# Side-chain substitutions in a minibinder against an IS200-like transposase domain

A surface that mixes hydrocarbon with charge poses a problem for a binder, which must cover the nonpolar groups without stranding polar ones away from water. The site on this target, a Transposase IS200-like domain-containing protein from Brumimicrobium, combined hydrophobic residues on helices and strands with loops rich in acids.

Target sequence: MDNLDQVHCHAWIHCLISTKDETPSIQLHFKEELHELIQATFSSMGSTVRIINSSPTHLNCLFNLNPSKSVQEIIDKVRDVSSQFINSKTGVDKQSIWEEDFSCISVDATNIEEVYSFIRDQEIRNLQNNNISEFSQFLEVHGVDLEAAE

Starting binder, a 65-residue minibinder: SQGVIGMAITQLFYLMRLIGDFSPEQREEFLELVEKFLRYLEKKVPPTEKIERAKEIIREFLAAN

The predicted pose of the binder on its target:
Amino acid sequence: MDNLDQVHCHAWIHCLISTKDETPSIQLHFKEELHELIQATFSSMGSTVRIINSSPTHLNCLFNLNPSKSVQEIIDKVRDVSSQFINSKTGVDKQSIWEEDFSCISVDATNIEEVYSFIRDQEIRNLQNNNISEFSQFLEVHGVDLEAAE
Amino acid sequence: SQGVIGMAITQLFYLMRLIGDFSPEQREEFLELVEKFLRYLEKKVPPTEKIERAKEIIREFLAAN
């Protein structure tokens, strides 16, 4: 049996990157093209994306980590490629689009579908203008129990 | 866990900028949620420089609203 098989290394990551200074840089008219580009960039780094979704200021993705690369390496490339794309579409030159910091969480195998649904439903919650519920649901999906601190 | 709190803070800060767009019921709900999250940060989350700065910002927000 070939021990180079990576089937035993399943590290799912929920990653959030935010636009610099909360500038609404992700615009509806190029949003789909941006997501396709980011998905292709992950693939070029050996990582598959389960889902990607975004608001004007935040991008959420759930991806399988290529075990030969760090999350930092992958996200640095994703941010670099997507910044160039956004700058070309908006005519704003040469600024970093994204905050330097980003957030990543490993996702337990039993929680993948809940995180997927949370990311998928971001657009529905935006249409319903129910951002407070989105925050509460994020905490719940990732096991933050606010009542434990009362 | 560690990364979850960072993501939560990012999302909370975005919502804090939108408070002017909330209905009175949404505003009350949100401020209550912010207070609970602050208590969670104070009791359950190790104090790092980023966490302490986040608490400071949240306290100032609550004081202003």

All structures and outcomes described here were computed, and none came from a binding experiment. The starting binder met the target through its first two helices and the loop between them. Each candidate was made from the best design so far and compared with it.

## 1. F22Y

Phe22, in the binder's loop, rested against target Ile132. F22Y was predicted to be harmless but brought no gain, and it was not kept. Tyrosine preserved the contact, and its hydroxyl found no partner on the target.

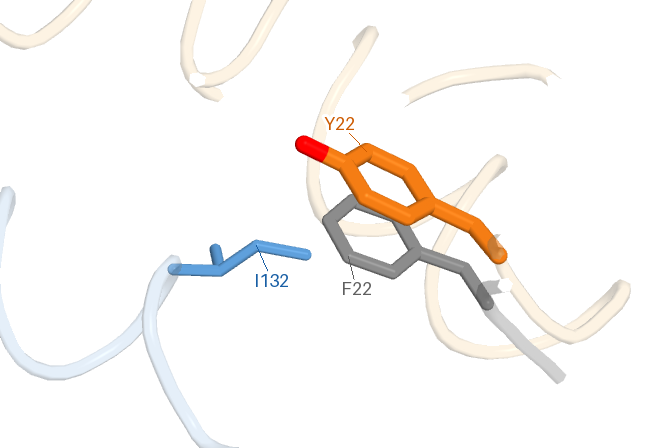
F22Y beside target Ile132, with the old side chain in gray, the new one in orange and the target in blue. Here and below, any dashes link polar atoms that lie close in one sampled model; some don't hold up in repeat predictions, and the text doesn't count them.

## 2. A8T, L33S and F37R

Binder Ala8, Leu33 and Phe37 all touched target Phe135; Ala8 also reached Phe138, and Phe37 reached Leu139 and Leu146. With A8T, L33S and F37R, the candidate ranked far lower and could not be placed reliably on the target. Two hydroxyls and a charge probably suited this hydrophobic patch poorly, although their effects could not be separated.

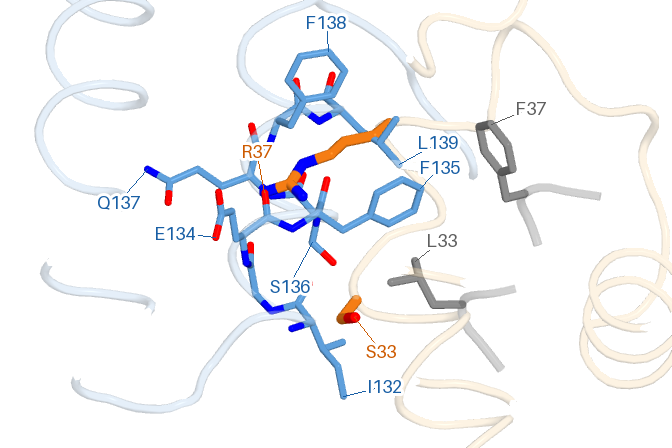
F37R and L33S laid onto the earlier pose, near target Phe135, Phe138 and Leu139.

## 3. L33Q, F37W and Y40S

L33Q and F37W replaced two of those same binder residues, while Y40S removed a ring lying against target Val144, Asp145, Leu146 and Ala149. The combination was predicted to be very damaging, and no dependable binding mode emerged. Glutamine and serine offered less nonpolar surface, and tryptophan may have been too bulky to compensate.

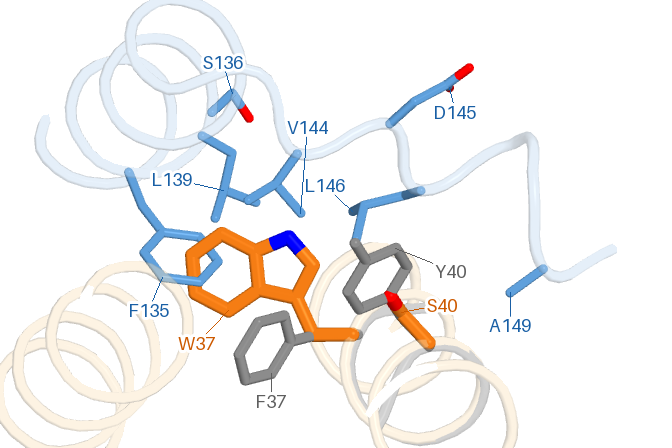
Y40S and F37W laid onto the earlier pose, near target Phe135, Leu139, Val144 and Leu146.

## 4. I5D

Binder Ile5, on the first helix, only grazed target Val144. The I5D candidate scored about level and was set aside. Aspartate made no lasting contact, and binder Tyr40 lost touch with target Asp145 and Ala149. Position 5 seemed peripheral enough to accept a charge.

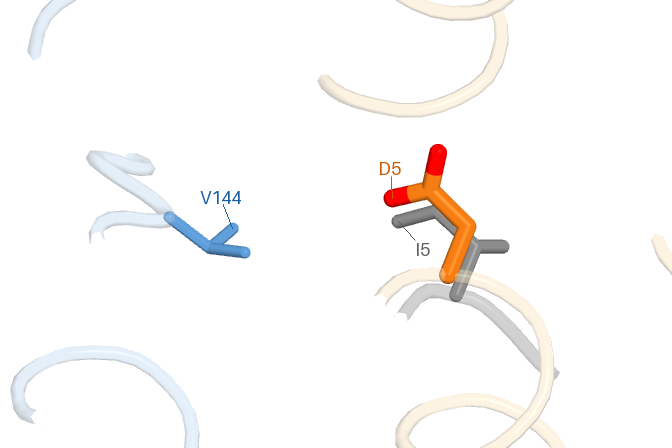
I5D beside target Val144.

## 5. K36A

Binder Lys36 leaned on target Leu146 and formed a salt bridge with Glu147. K36A was predicted to be tolerated, without displacing the best design so far. Alanine still touched Leu146. The lost bridge apparently mattered little, as is common for ion pairs exposed to water.

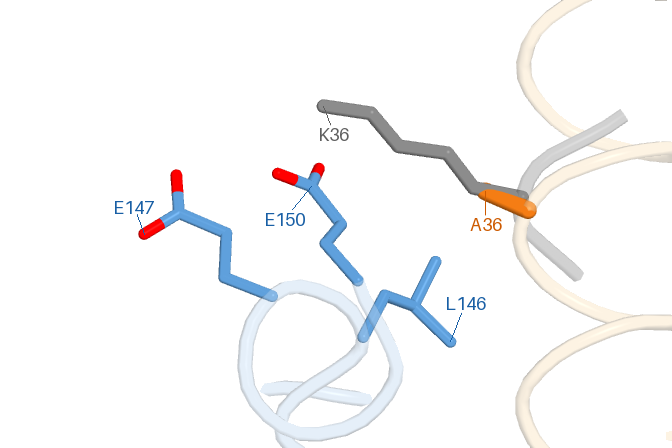
K36A with target Leu146, Glu147 and Glu150.

## 6. M7A, F22Y and F30L

Binder Met7 spread across target His14, Leu16, Ser103, Ile105 and Phe138, while Phe22 and Phe30 both met Ile132. The candidate carrying M7A, F22Y and F30L ranked higher and became the best design so far.

Ala7 touched Ser103 and Ile105, and its backbone hydrogen-bonded to Ser103. Tyr22 gained a hydrogen bond to target Glu22 and, like Leu30, stayed against Ile132. Binder Leu33 joined them there as Gln26 withdrew, and binder Glu29 bonded to target Asn130. Smaller side chains may have allowed a closer fit. F22Y alone had been neutral, but no single substitution could be credited.

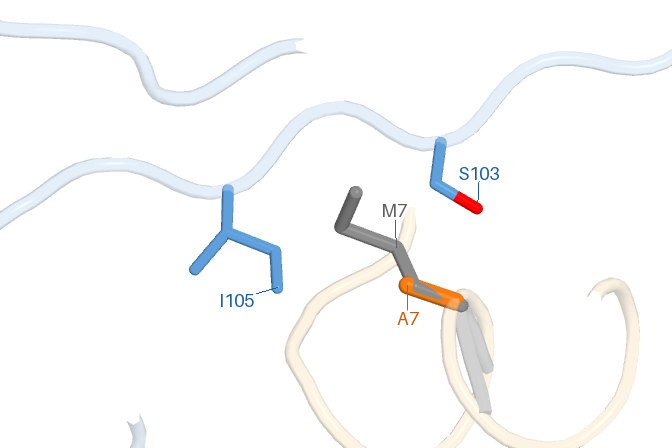
M7A near target Ser103 and Ile105, with the old binder laid onto the new pose.

## 7. A7M, L18Y and K44L

A7M restored methionine where binder Ala7 met target Ser103 and Ile105. L18Y replaced a leucine against target Asp21 and Glu22, and K44L a lysine that touched Ala148 and Ala149 and bonded to the backbone of Ala148. This candidate scored below the best design so far.

Met7 lay along target Ser103, Cys104 and Ile105 without the backbone hydrogen bond, and Leu44 made no persistent contact. These losses may have outweighed the new hydrogen bonds from Tyr18 to target Asp21 and Glu99.

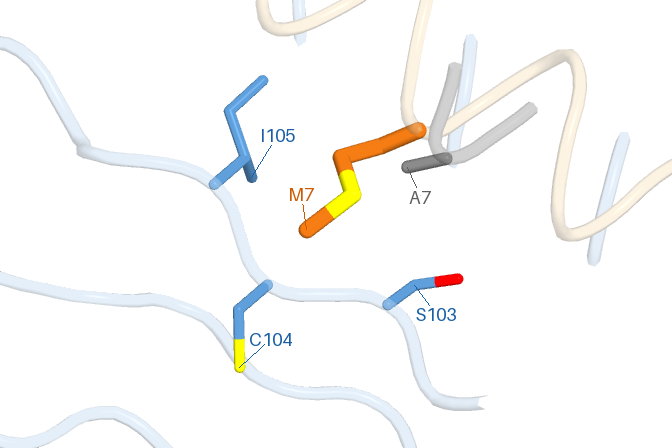
A7M with target Ser103, Cys104 and Ile105.

## 8. L33P, Y40L and K43Y

On the binder's second helix, Leu33 touched target Ile132 and Phe135, Tyr40 covered Val144, Asp145, Leu146 and Ala149, and Lys43 bonded to the backbone of Ala149. Together, L33P, Y40L and K43Y were predicted to be severely harmful, leaving the binder's placement uncertain. Proline lacks the amide hydrogen that a helix needs and was a plausible cause, though the other two substitutions also removed interacting groups.

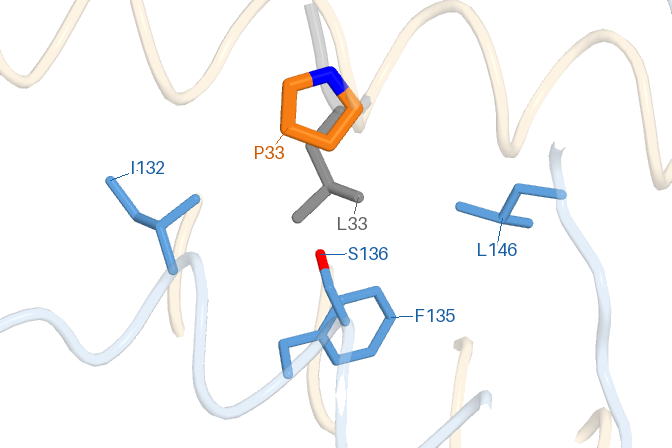
L33P laid onto the earlier pose, near target Ile132, Phe135, Ser136 and Leu146.

## 9. L15K, Y22H and K44V

This candidate combined L15K, Y22H and K44V. Binder Leu15 had touched target Asn131 and Phe135, Tyr22 had engaged Glu22 and Ile132, and Lys44 had met Ala148 and Ala149. The ranking hardly moved, and the substitutions were dropped.

His22 had no stable contact and Val44 retained only Ala149, but Lys15 formed a salt bridge with target Glu22. Binder Gln11 and Tyr14 also gained hydrogen bonds, to target Ser18 and the Asp101 backbone respectively. Gains and losses may have cancelled.

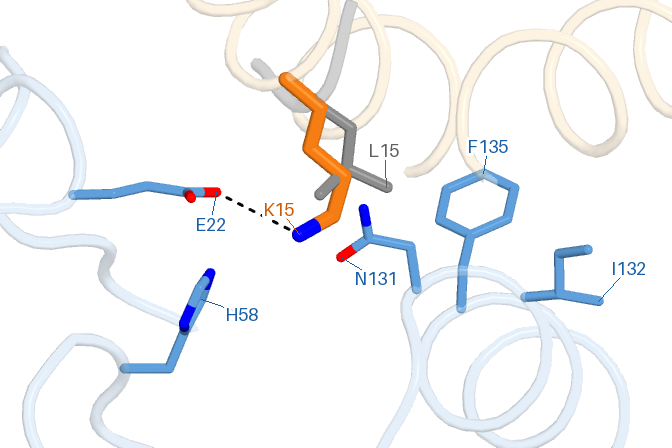
L15K with target Glu22, Asn131, Ile132 and Phe135.

## 10. R17Y

Binder Arg17, on the first helix, formed a salt bridge with target Glu99. R17Y ranked far lower, and the complex could no longer be modelled with confidence. A neutral ring could not replace the ion pair, which suggested that positive charge mattered beside these acidic loops.

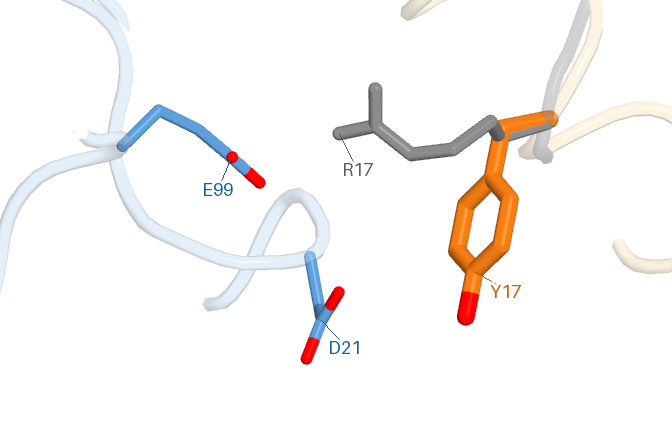
R17Y laid onto the earlier pose, near target Asp21 and Glu99.

## 11. M16R

Binder Met16, also on the first helix, had no regular contact with the target. M16R was predicted to be highly damaging and yielded no trustworthy pose. The interface contacts did not explain this; methionine may have supported the binder's own core, where a charge would be costly.

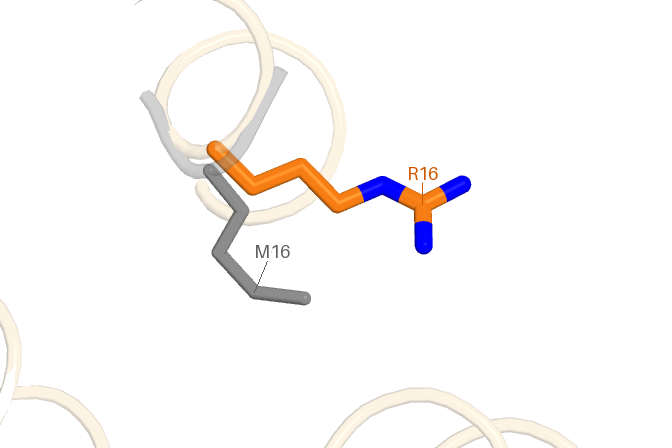
M16R laid onto the earlier pose, with no target residue close enough to draw.

## 12. G6A

G6A added a methyl group at binder Gly6, which had no lasting target contact. The substitution was predicted to be harmless and was not adopted. Alanine likewise stayed clear of the target, and its greater helix propensity brought no evident benefit.

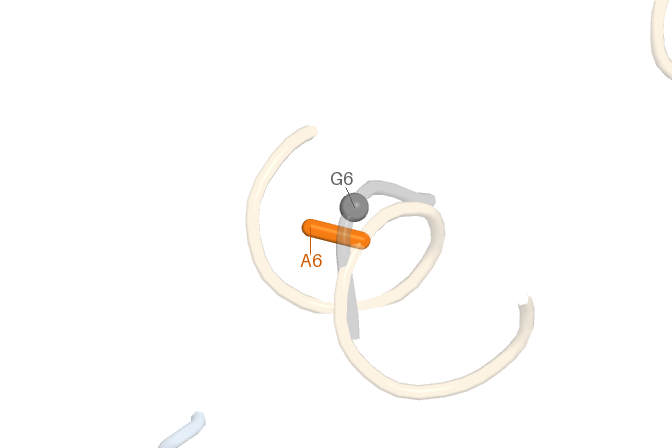
G6A, with no target residue close enough to draw.

## 13. Y14M

Binder Tyr14 pressed against target Ser18, Glu22 and Glu99 and hydrogen-bonded to the backbone of Thr19 and Glu22. With Y14M, the candidate scored far above its parent and became the best design so far.

Met14 lay against target Glu99 and Asp101 and made neither hydrogen bond. A slim, flexible side chain perhaps fitted between the loops more easily than a rigid ring, whose polar contacts may barely have repaid the cost of shedding water.

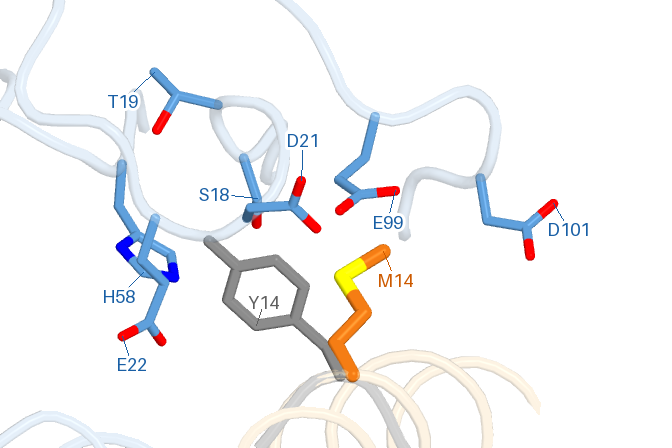
Y14M with target Ser18, Thr19, Glu22, Glu99 and Asp101.

## 14. A8S

Binder Ala8 now touched only target Phe135. A8S was predicted to be advantageous and was carried forward. Serine kept that contact with no new hydrogen bond to the target, so the contacts left the gain unexplained. A small hydroxyl was evidently acceptable here, which cautioned against blaming polarity at position 8 for the result of candidate 2.

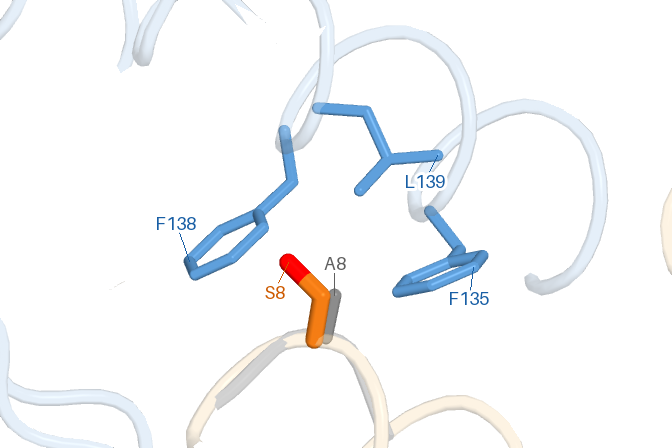
A8S with target Phe135, Phe138 and Leu139.

## 15. Q11S

Binder Gln11 touched target Leu16, Ser103 and Phe135 and hydrogen-bonded to Ser103. Shortening it through Q11S produced a candidate that ranked far lower.

Ser11 reached only Phe135. Binder Met14 and Leu18 lost their contacts with target Asp101 and Asp21 respectively, and Tyr22 lost its bond to target Glu22. Glutamine's length probably let it link the target's strands and helix while steadying neighbouring contacts.

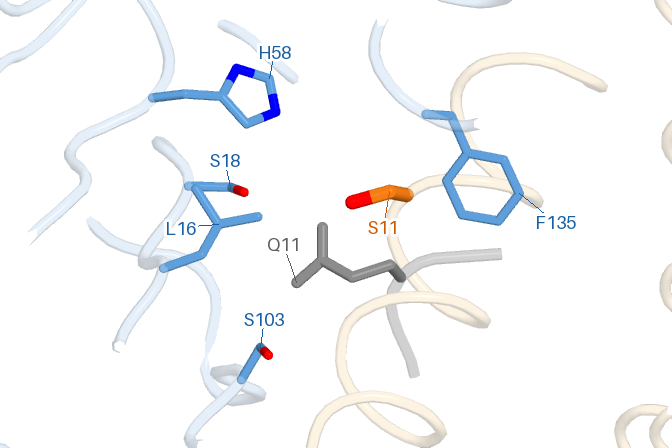
Q11S with target Leu16, Ser103 and Phe135.

## 16. K36N, K43E and K44E

K36N, K43E and K44E removed three binder lysines: Lys36 at target Leu146 and Glu147, Lys43 at Ala149, and Lys44 at Ala148 and Ala149. The set was predicted to be very harmful.

None of the new residues held a contact, the binder shifted, and its Ala7 lost the bond to target Ser103 and the contact with Ile105. Because Lys36 had been dispensable alone, repulsion between the new glutamates and the target's acidic tail was a likely, though unisolated, explanation.

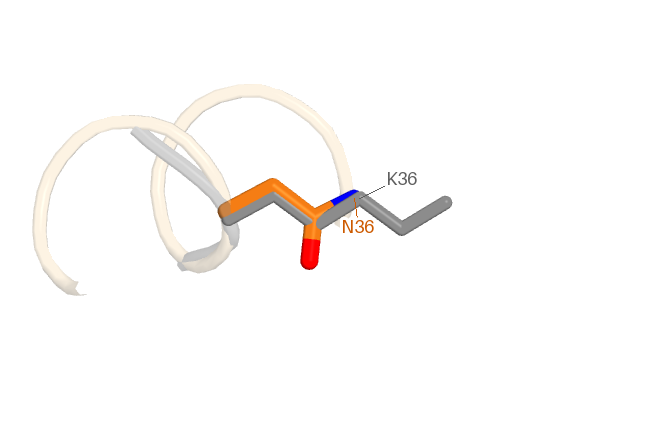
K36N with the old binder laid onto the new pose and no target residue close enough to draw.

## 17. L30H

Binder Leu30, on the second helix, sat against target Ile132. The L30H candidate scored far below the best design so far.

Histidine still touched Ile132, and binder Gln11 and Phe37 gained contacts with target Phe138 and Phe135 respectively. However, binder Leu18 left target Asp21, and the hydrogen bonds of binder Tyr22 and Glu29 disappeared. Since phenylalanine and leucine had both been accommodated, histidine's polarity was a likelier difficulty than its size.

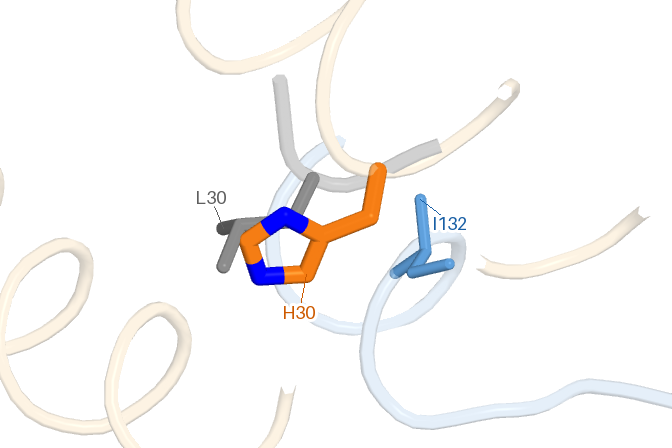
L30H beside target Ile132.

## What the predictions favor at this site

The best design overall was candidate 14, carrying M7A, A8S, Y14M, F22Y and F30L. It ranked far higher than the starting binder and had a confidently predicted interface.

Final sequence: SQGVIGASITQLFMLMRLIGDYSPEQREELLELVEKFLRYLEKKVPPTEKIERAKEIIREFLAAN

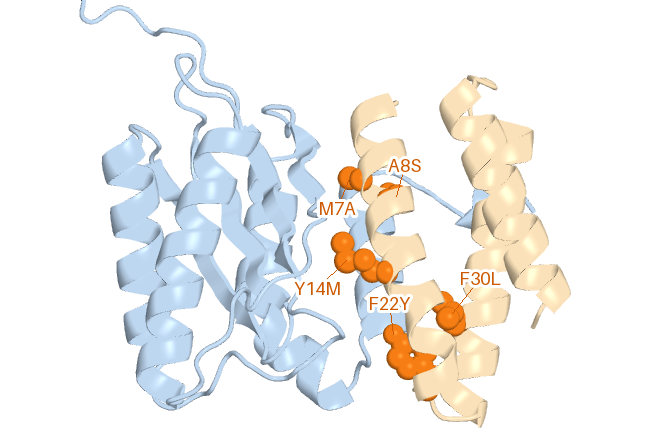
The final complex, with the target in pale blue, the binder in pale orange and the side chains that differ from the start as orange spheres.

The predictions favored a hydrophobic centre, with binder Leu12, Leu15, Leu30 and Leu33 around target Ile132 and Phe135, and Phe37 and Tyr40 covering Leu139 through Ala149. Positions 33, 37 and 40 were changed only in groups, so their individual needs remained uncertain. On the first helix, the preferred side chains were small at 7 (also tested only in combination), serine at 8, a long hydrogen-bonding glutamine at 11, and methionine over tyrosine at 14. At the acidic margins, the models favored Arg17 opposite target Glu99 and lysines at 43 and 44 near the tail, whereas binder positions 5, 6 and 36 accepted the changes tried.

The changes predicted to be worth avoiding were shortening Gln11, placing a charge at 16, replacing Arg17 with a neutral ring, putting polar groups or proline into the second helix's hydrophobic face, and presenting acids to the target's acidic tail.